Side-chain replacements in a minibinder against a Breoghania phosphopantetheine binding protein

The starting design was a 72-residue helical minibinder directed at a phosphopantetheine binding protein from Breoghania, whose sequence here may cover only one domain. All structures and binding outcomes were computed, and none was tested by experiment.

Target: MTFIVDNWVSADLFFKDQAPENARLEDTAITTQETVIRVLEDVVGTKNLNADSRFLDIGGNSLNLVEVLKQLRAKTGAAPSPRIFFDKQASSVAAISAAIDAQLHTSELAETAG

Starting design: MKEIDRKFDKLLDYIKSLEDDKDFRFMIRLTMDYLRNLGKEVAGDKKLRREYMRIARRVRRRIAEIIREHNN

Folding the sequences together gives this model.
């Protein structure tokens, strides 16, 4: 995975086009939040979402929610309650991501306890 | 309207699969509210109104069946 986000640092760009000395990114895995963003952008048909984007504000509705939940389950292993997506306060990308992470944590505890 | 029928079918299948009673009841209400709002949007177009009535009748019938199965 080629990850060249901060390549505009003039001195480093002028001498080499490689990442800064400590910019080797070990994070090749996609975070839950990045997964949520990609799913929402793809299903709802929008771009440039961020952690504060909210499902209803970007064009989410009951019909496209189904595909969002299906893709979230396929990609993360969990799908949050549909009610959160229609909560004005808790329907942000960050909140959806936190709900997914909470479900994954609960599932991990249950599996370990069994 | 074929695409909207397909989208409703996927929504209803999802609702049928819900195990949490609160999620189930929420999604039923949301779907019925969506149908009502859609009816308002098409009220001024005779052709769209006719298609809406067909879709709404089918979706409401399917919802009734899903509710009966859920309550068993």
């Amino acid at each position: 995975m080629t990850f060249i986000v901060d390549n505009w640092v003039s001195a480093d760009l002028f001498f080499k086009d490689q990442a800064p000395e400590n910019a080797r990114l070990e994070d090749t895995a996609i975070t839950t939040q990045e997964t949520v963003i990609r799913v929402l952008e793809d299903v709802v048909g929008t771009k440039n979402l961020n952690a504060d984007s909210r499902f209803l504000d970007i064009g989410g509705n009951s019909l496209n929610l189904v595909e969002v939940l299906k893709q979230l389950r396929a990609k993360t292993g969990a799908a949050p309650s549909p009610r959160i997506f229609f909560d004005k306060q808790a329907s942000s990308v960050a909140a959806i991501s936190a709900a997914i992470d909470a479900q994954l944590h609960t599932s991990e505890l249950a599996e370990t306890a069994g | 309207m074929k695409e909207i029928d397909r989208k409703f079918d996927k929504l209803l299948d999802y609702i049928k699969s819900l195990e949490d009673d609160k999620d189930f009841r929420f999604m039923i209400r949301l779907t019925m509210d969506y149908l009502r709002n859609l009816g308002k949007e098409v009220a001024g177009d005779k052709k769209l109104r006719r298609e809406y009535m067909r879709i709404a009748r089918r979706v409401r019938r399917r919802i009734a069946e899903i509710i009966r199965e859920h309550n068993n």

The binder rested on the target through its first two helices. From helix 1, K7 and F8 lay against target L63, L11 against target S62, L63 and V66, and Y14 against target V66 and L69. From helix 2, M27 met target L65 and P82, L30 met target S62 and F86, and Y34 met target L63. Binder K22 and F26 both touched target R83, with F26 also reaching F86. Binder D23 lay against target P82, hydrogen-bonded to S81 and formed a salt bridge with R83. Every replacement below was made in the binder, starting from the best design so far.

1. M27->R + L30->A changed helix 2, where M27 had touched target L65 and P82, and L30 had touched target S62 and F86. This variant was predicted to bind far less tightly than the starting design and was dropped. It had no reliable placement on the target. A charge facing a nonpolar patch and a gap left by alanine could both have hurt, but their effects could not be separated.

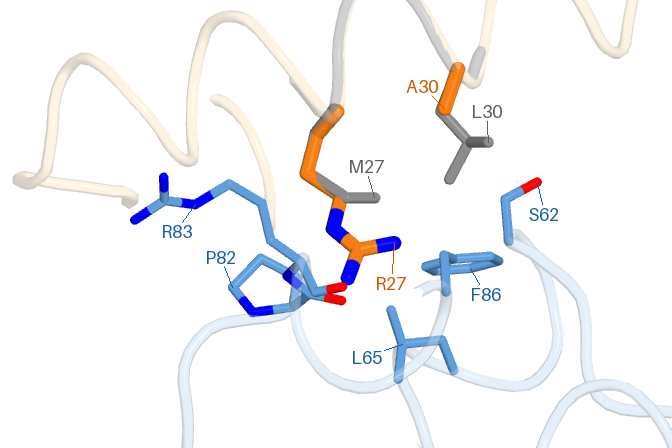
M27->R + L30->A laid onto the earlier pose near target S62, L65, P82, R83 and F86, with old side chains gray, new ones orange and target residues blue. In every panel, a dashed line is a polar contact in that particular model; the text goes by what most predictions agree on, which may be fewer bonds.

2. F26->Y added a hydroxyl to the helix 2 ring that lay against target R83 and F86. The change seemed to hurt predicted binding and was not kept. The bound arrangement became uncertain, perhaps because the site had little room for a longer ring substituent.

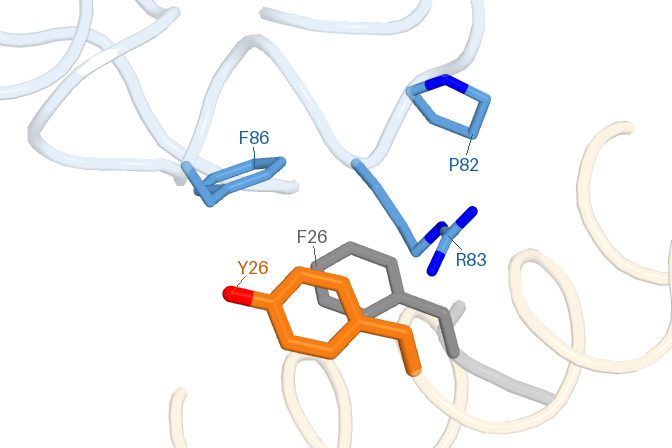
F26->Y beside target P82, R83 and F86.

3. K22->V + M27->W replaced the helix 2 residues touching target R83 and the target L65/P82 patch, respectively. The pair rendered the binder far less potent in the prediction and was discarded. No dependable complex emerged. A rigid indole may not have fitted where flexible methionine did, although valine could also have contributed.

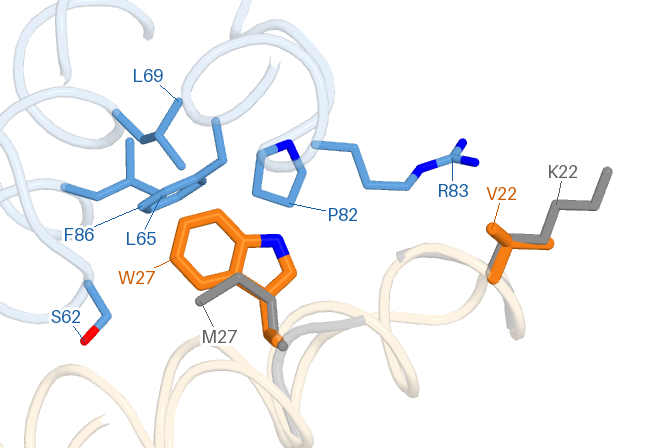
K22->V + M27->W laid onto the earlier pose near target L65, P82, R83 and F86.

4. F26->N put a small amide in place of the ring contacting target R83 and F86. It impaired predicted binding, so phenylalanine stayed. The binder could not be positioned with confidence. Asparagine was probably too short to cover the surface the ring had covered.

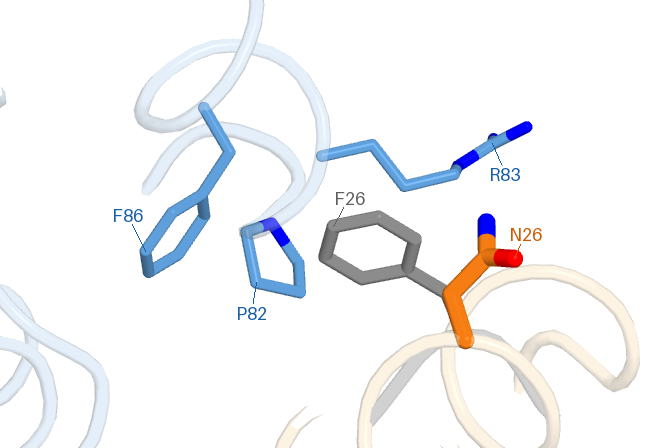
F26->N laid onto the earlier pose beside target P82, R83 and F86.

5. L11->K + L18->I combined a helix 1 position touching target S62, L63 and V66 with a loop position that had no consistent target contact. With both in place, the binder was expected to bind much more loosely, and neither was retained. Its position on the target was unresolved. Burying lysine's charge against nonpolar side chains was the likelier cause, though it was not tested alone.

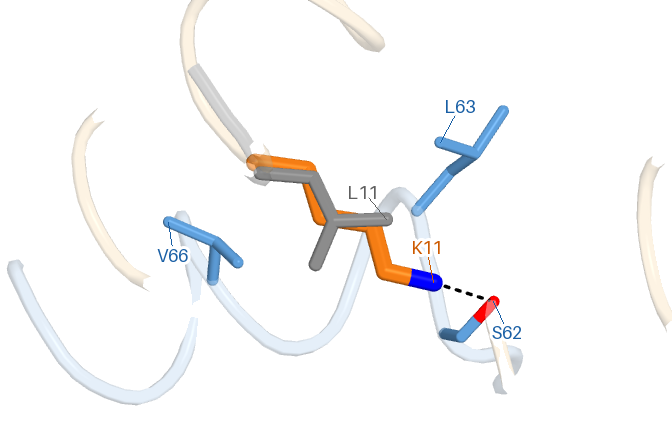
L11->K beside target S62, L63 and V66.

6. F26->M exchanged the ring against target R83 and F86 for a flexible nonpolar chain. It was predicted to be binding-neutral, and the starting design remained the best so far. M26 kept those contacts and reached target P82, while the binder moved and its L30 left target S62. An aromatic ring thus appeared dispensable if the substitute filled similar space.

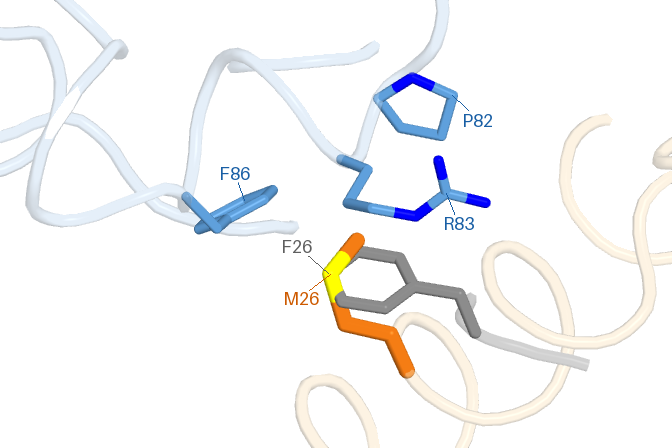
F26->M beside target P82, R83 and F86.

7. K22->R altered the helix 2 lysine lying against target R83. The variant was expected to bind about as well as the best design so far and was not carried forward. In a shifted pose, R22 still touched target R83, with the two positive charges close together. Any added contact may have been offset by repulsion.

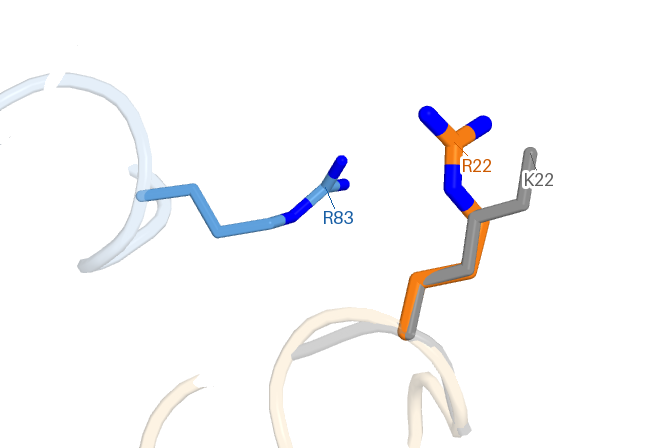
K22->R beside target R83, with the old binder laid onto the new pose.

8. F8->L + F26->H replaced one phenylalanine on target L63 and another on target R83 and F86. The change seemed to do little to predicted binding and was set aside. L8 still met target L63, whereas H26 retained only R83. The binder repositioned, and its L30 lost target S62. Histidine's compact ring may have been an adequate stand-in despite its polarity, although compensation between the replacements was possible.

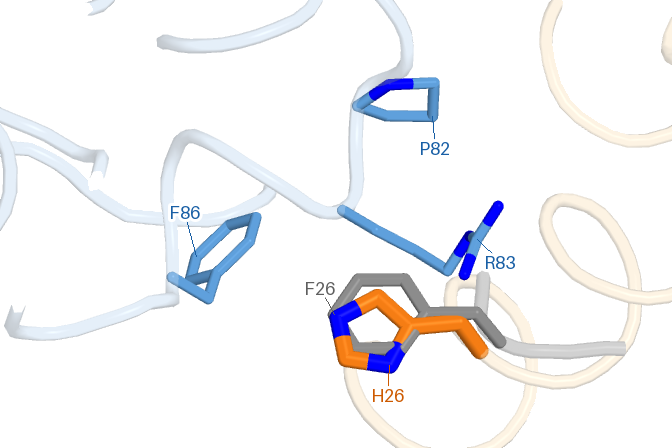
F26->H beside target P82, R83 and F86.

9. K7->A shortened a helix 1 side chain resting on target L63. It left the binder about equally potent in the model and was not adopted. A7 still touched target L63 after the binder shifted, suggesting that lysine's charged tip contributed little.

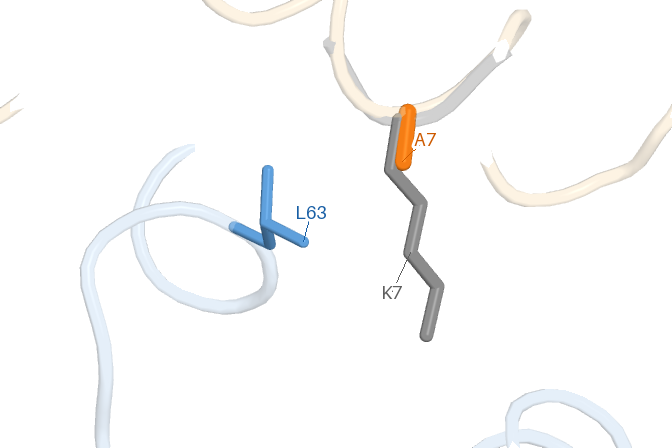
K7->A beside target L63, with the old binder laid onto the new pose.

10. Y34->Q replaced the helix 2 aromatic that touched target L63. It improved predicted binding, and this variant became the best design so far. Q34 kept the L63 contact and hydrogen-bonded to target S62. The binder settled differently, with its L11 leaving target L63. A slimmer, polar side chain plausibly suited this partly polar target loop better than tyrosine did.

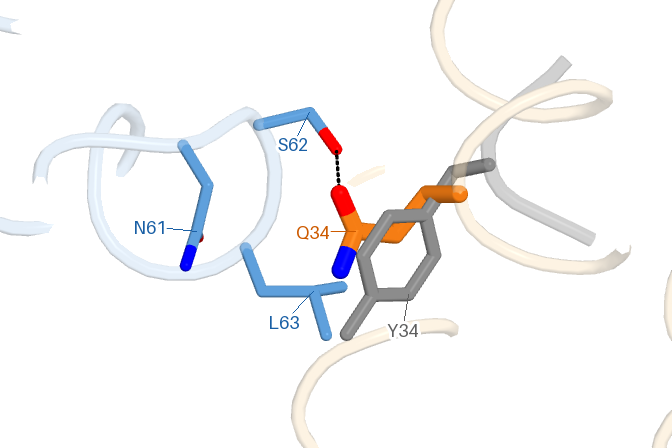
Y34->Q beside target N61, S62 and L63.

11. K10->R + I67->V changed a helix 1 lysine near the like charge of target K70 and a helix 3 residue with no lasting target contact. With these replacements, the binder was predicted to bind much as before, so the Q34 design stood. R10 only grazed target V66, and V67 stayed off the interface. Both positions were probably too peripheral for such conservative changes to matter.

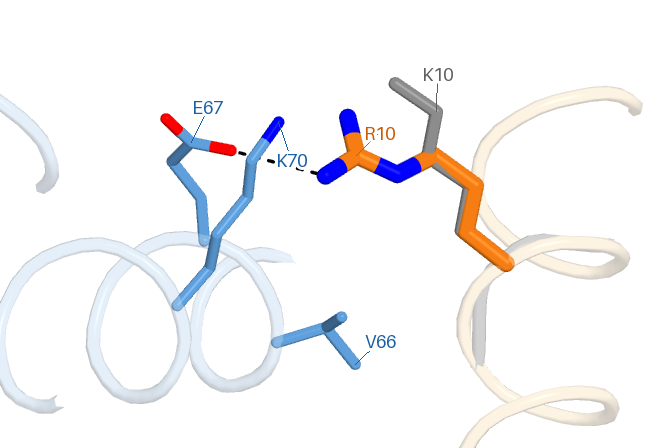
K10->R near target V66, E67 and K70.

12. K10->R alone again replaced the lysine near target K70. It was computed to be binding-neutral and was not kept. R10 merely brushed target V66, as before. This suggested that the previous pair had not concealed a gain cancelled by a loss.

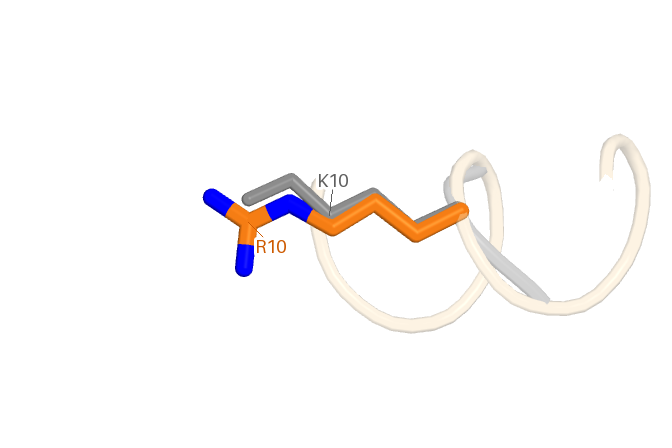
K10->R, with no target residue near enough to be drawn.

13. K7->Y introduced an aromatic ring where lysine had touched target L63. The variant was predicted to bind less tightly than the best design so far and was dropped. Y7 contacted target S62 and L63 and hydrogen-bonded to S62, while binder D23 added close contact with target S81. However, binder F8 lost target L63, and binder L11 lost target S62 and V66. The bulky ring probably made its own contacts at its neighbors' expense.

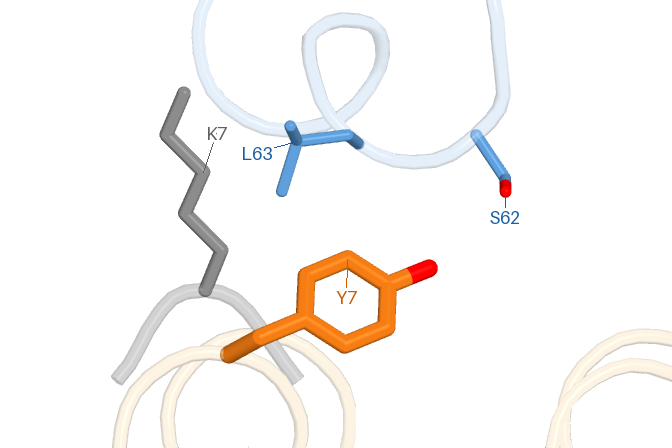
K7->Y beside target S62 and L63.

14. K7->L offered a nonpolar side chain in place of the same lysine on target L63. The change seemed to do nothing appreciable to predicted binding, so lysine stayed. L7 preserved the L63 contact. Together with alanine and tyrosine, it suggested a position that tolerated small or aliphatic residues without rewarding extra hydrophobicity.

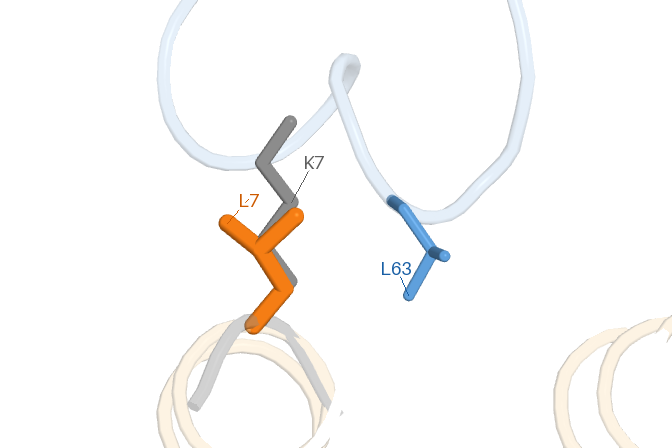
K7->L beside target L63.

15. M27->Q replaced the methionine on target L65 and P82 with an amide of similar length. It rendered the binder far less potent in the prediction and was rejected. The model found no trustworthy binding arrangement. Because size changed little, the result pointed to a need for nonpolar character. Arginine and tryptophan here had also accompanied large predicted losses, consistent with constraints on both polarity and shape.

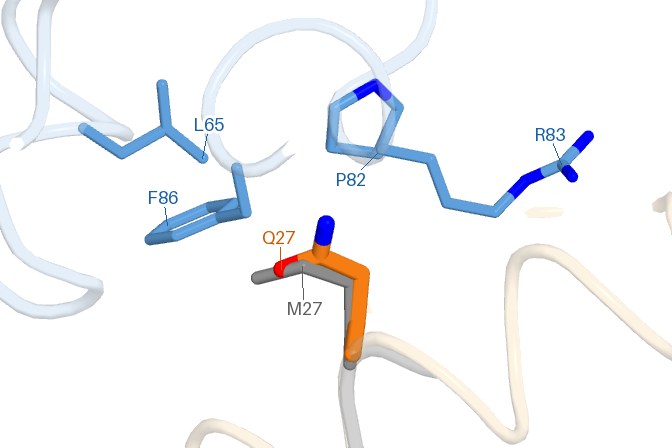
M27->Q laid onto the earlier pose near target L65, P82, R83 and F86.

16. K7->Y + F26->W enlarged the residue on target L63 and the one on target R83 and F86. The pair severely impaired predicted binding and was discarded. No well-defined complex was obtained. Tyrosine alone had caused a smaller loss, so tryptophan probably added to it, perhaps by crowding the other end of the interface.

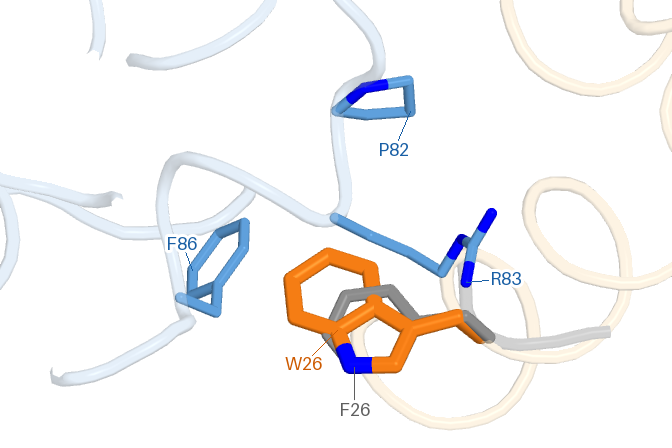
F26->W laid onto the earlier pose beside target P82, R83 and F86.

17. K10->R + F26->W changed the lysine near target K70 and the ring on target R83 and F86. With both present, the binder was expected to bind more loosely, and the Q34 design remained the best so far. R10 lightly touched target V66 and E67, while W26 kept target R83 but lost F86. Since K10->R alone had been neutral, the oversized indole was the likely cause.

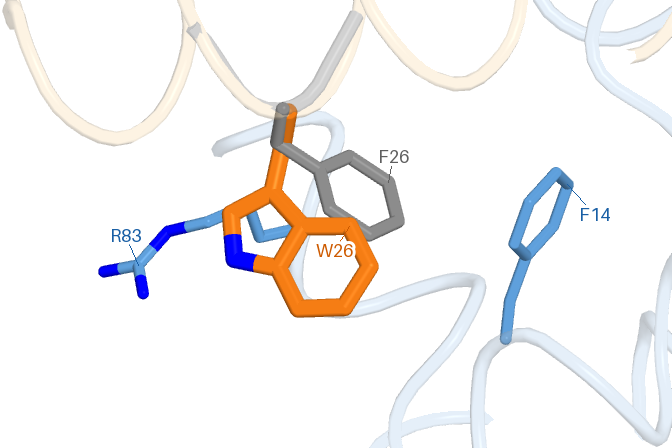
F26->W near target F14 and R83, with the old binder laid onto the new pose.

18. L30->M + M32->R changed two helix 2 residues, of which L30 touched target F86 and M32 had no regular target contact. The pair was a large gain for predicted binding and became the best design so far. M30 stayed on target F86, and R32 remained off the interface. Binder Q34 gained contact with target N61 but lost its hydrogen bond to S62. Methionine might have fitted the ring better, or arginine might have stabilized the binder. The contacts did not explain a gain this large, and neither replacement could be credited alone.

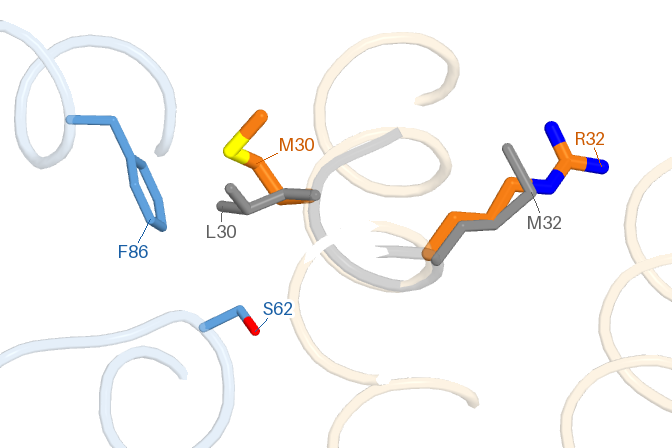
L30->M + M32->R, with target S62 and F86 drawn.

19. I4->T altered an early helix 1 residue that only skimmed target L63. The variant was predicted to bind far less tightly than the best design so far and was not retained. T4 had no consistent target contact, although binder L11 regained target L63 and binder Q34 recovered its hydrogen bond to target S62. These contacts did not account for the loss. Isoleucine may have helped hold the binder's own helices in place.

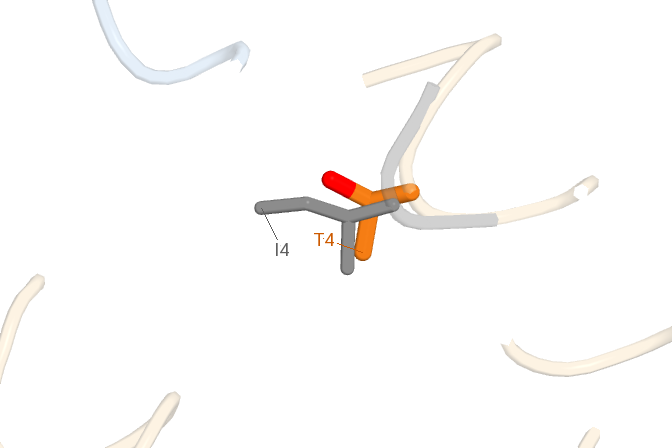
I4->T with the old binder laid onto the new pose and no target residue near enough to be drawn.

The best design overall was variant 18, carrying L30->M + M32->R + Y34->Q. It had a confidently modelled interface and was predicted to bind far better than the starting design.

Final design: MKEIDRKFDKLLDYIKSLEDDKDFRFMIRMTRDQLRNLGKEVAGDKKLRREYMRIARRVRRRIAEIIREHNN

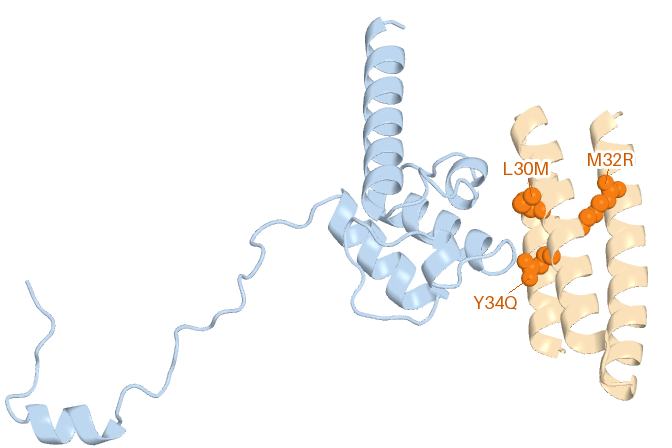
The final complex, with the target pale blue, the binder pale orange and the side chains that differ from the start shown as orange spheres.

The predictions favored a binder that covered the target's nonpolar surface, from L63, L65, V66 and L69 to P82 and F86, with closely fitting side chains. Binder position 27 called for flexible, nonpolar methionine against target L65 and P82. Position 26, beside target R83 and F86, suited phenylalanine or methionine, and possibly histidine, while larger tyrosine and tryptophan and shorter asparagine fared worse. Binder L11 on target S62 and V66 appeared best left nonpolar, and I4 mattered despite its marginal contact. Binder Y14 and the polar anchor D23, which engaged target S81 and R83, persisted in the final interface but were never varied.

The predicted gains came from glutamine at binder position 34, beside the target's N61 to L63 loop, and from M30 on target F86 together with R32. Binder positions 7, 8, 10 and 22 tolerated modest changes without benefit. The predictions argued against polar or charged residues on the nonpolar patches, against extra aromatic bulk at positions 7, 26 and 27, and against seeking a hydrogen bond to target S62 at the cost of the surrounding packing.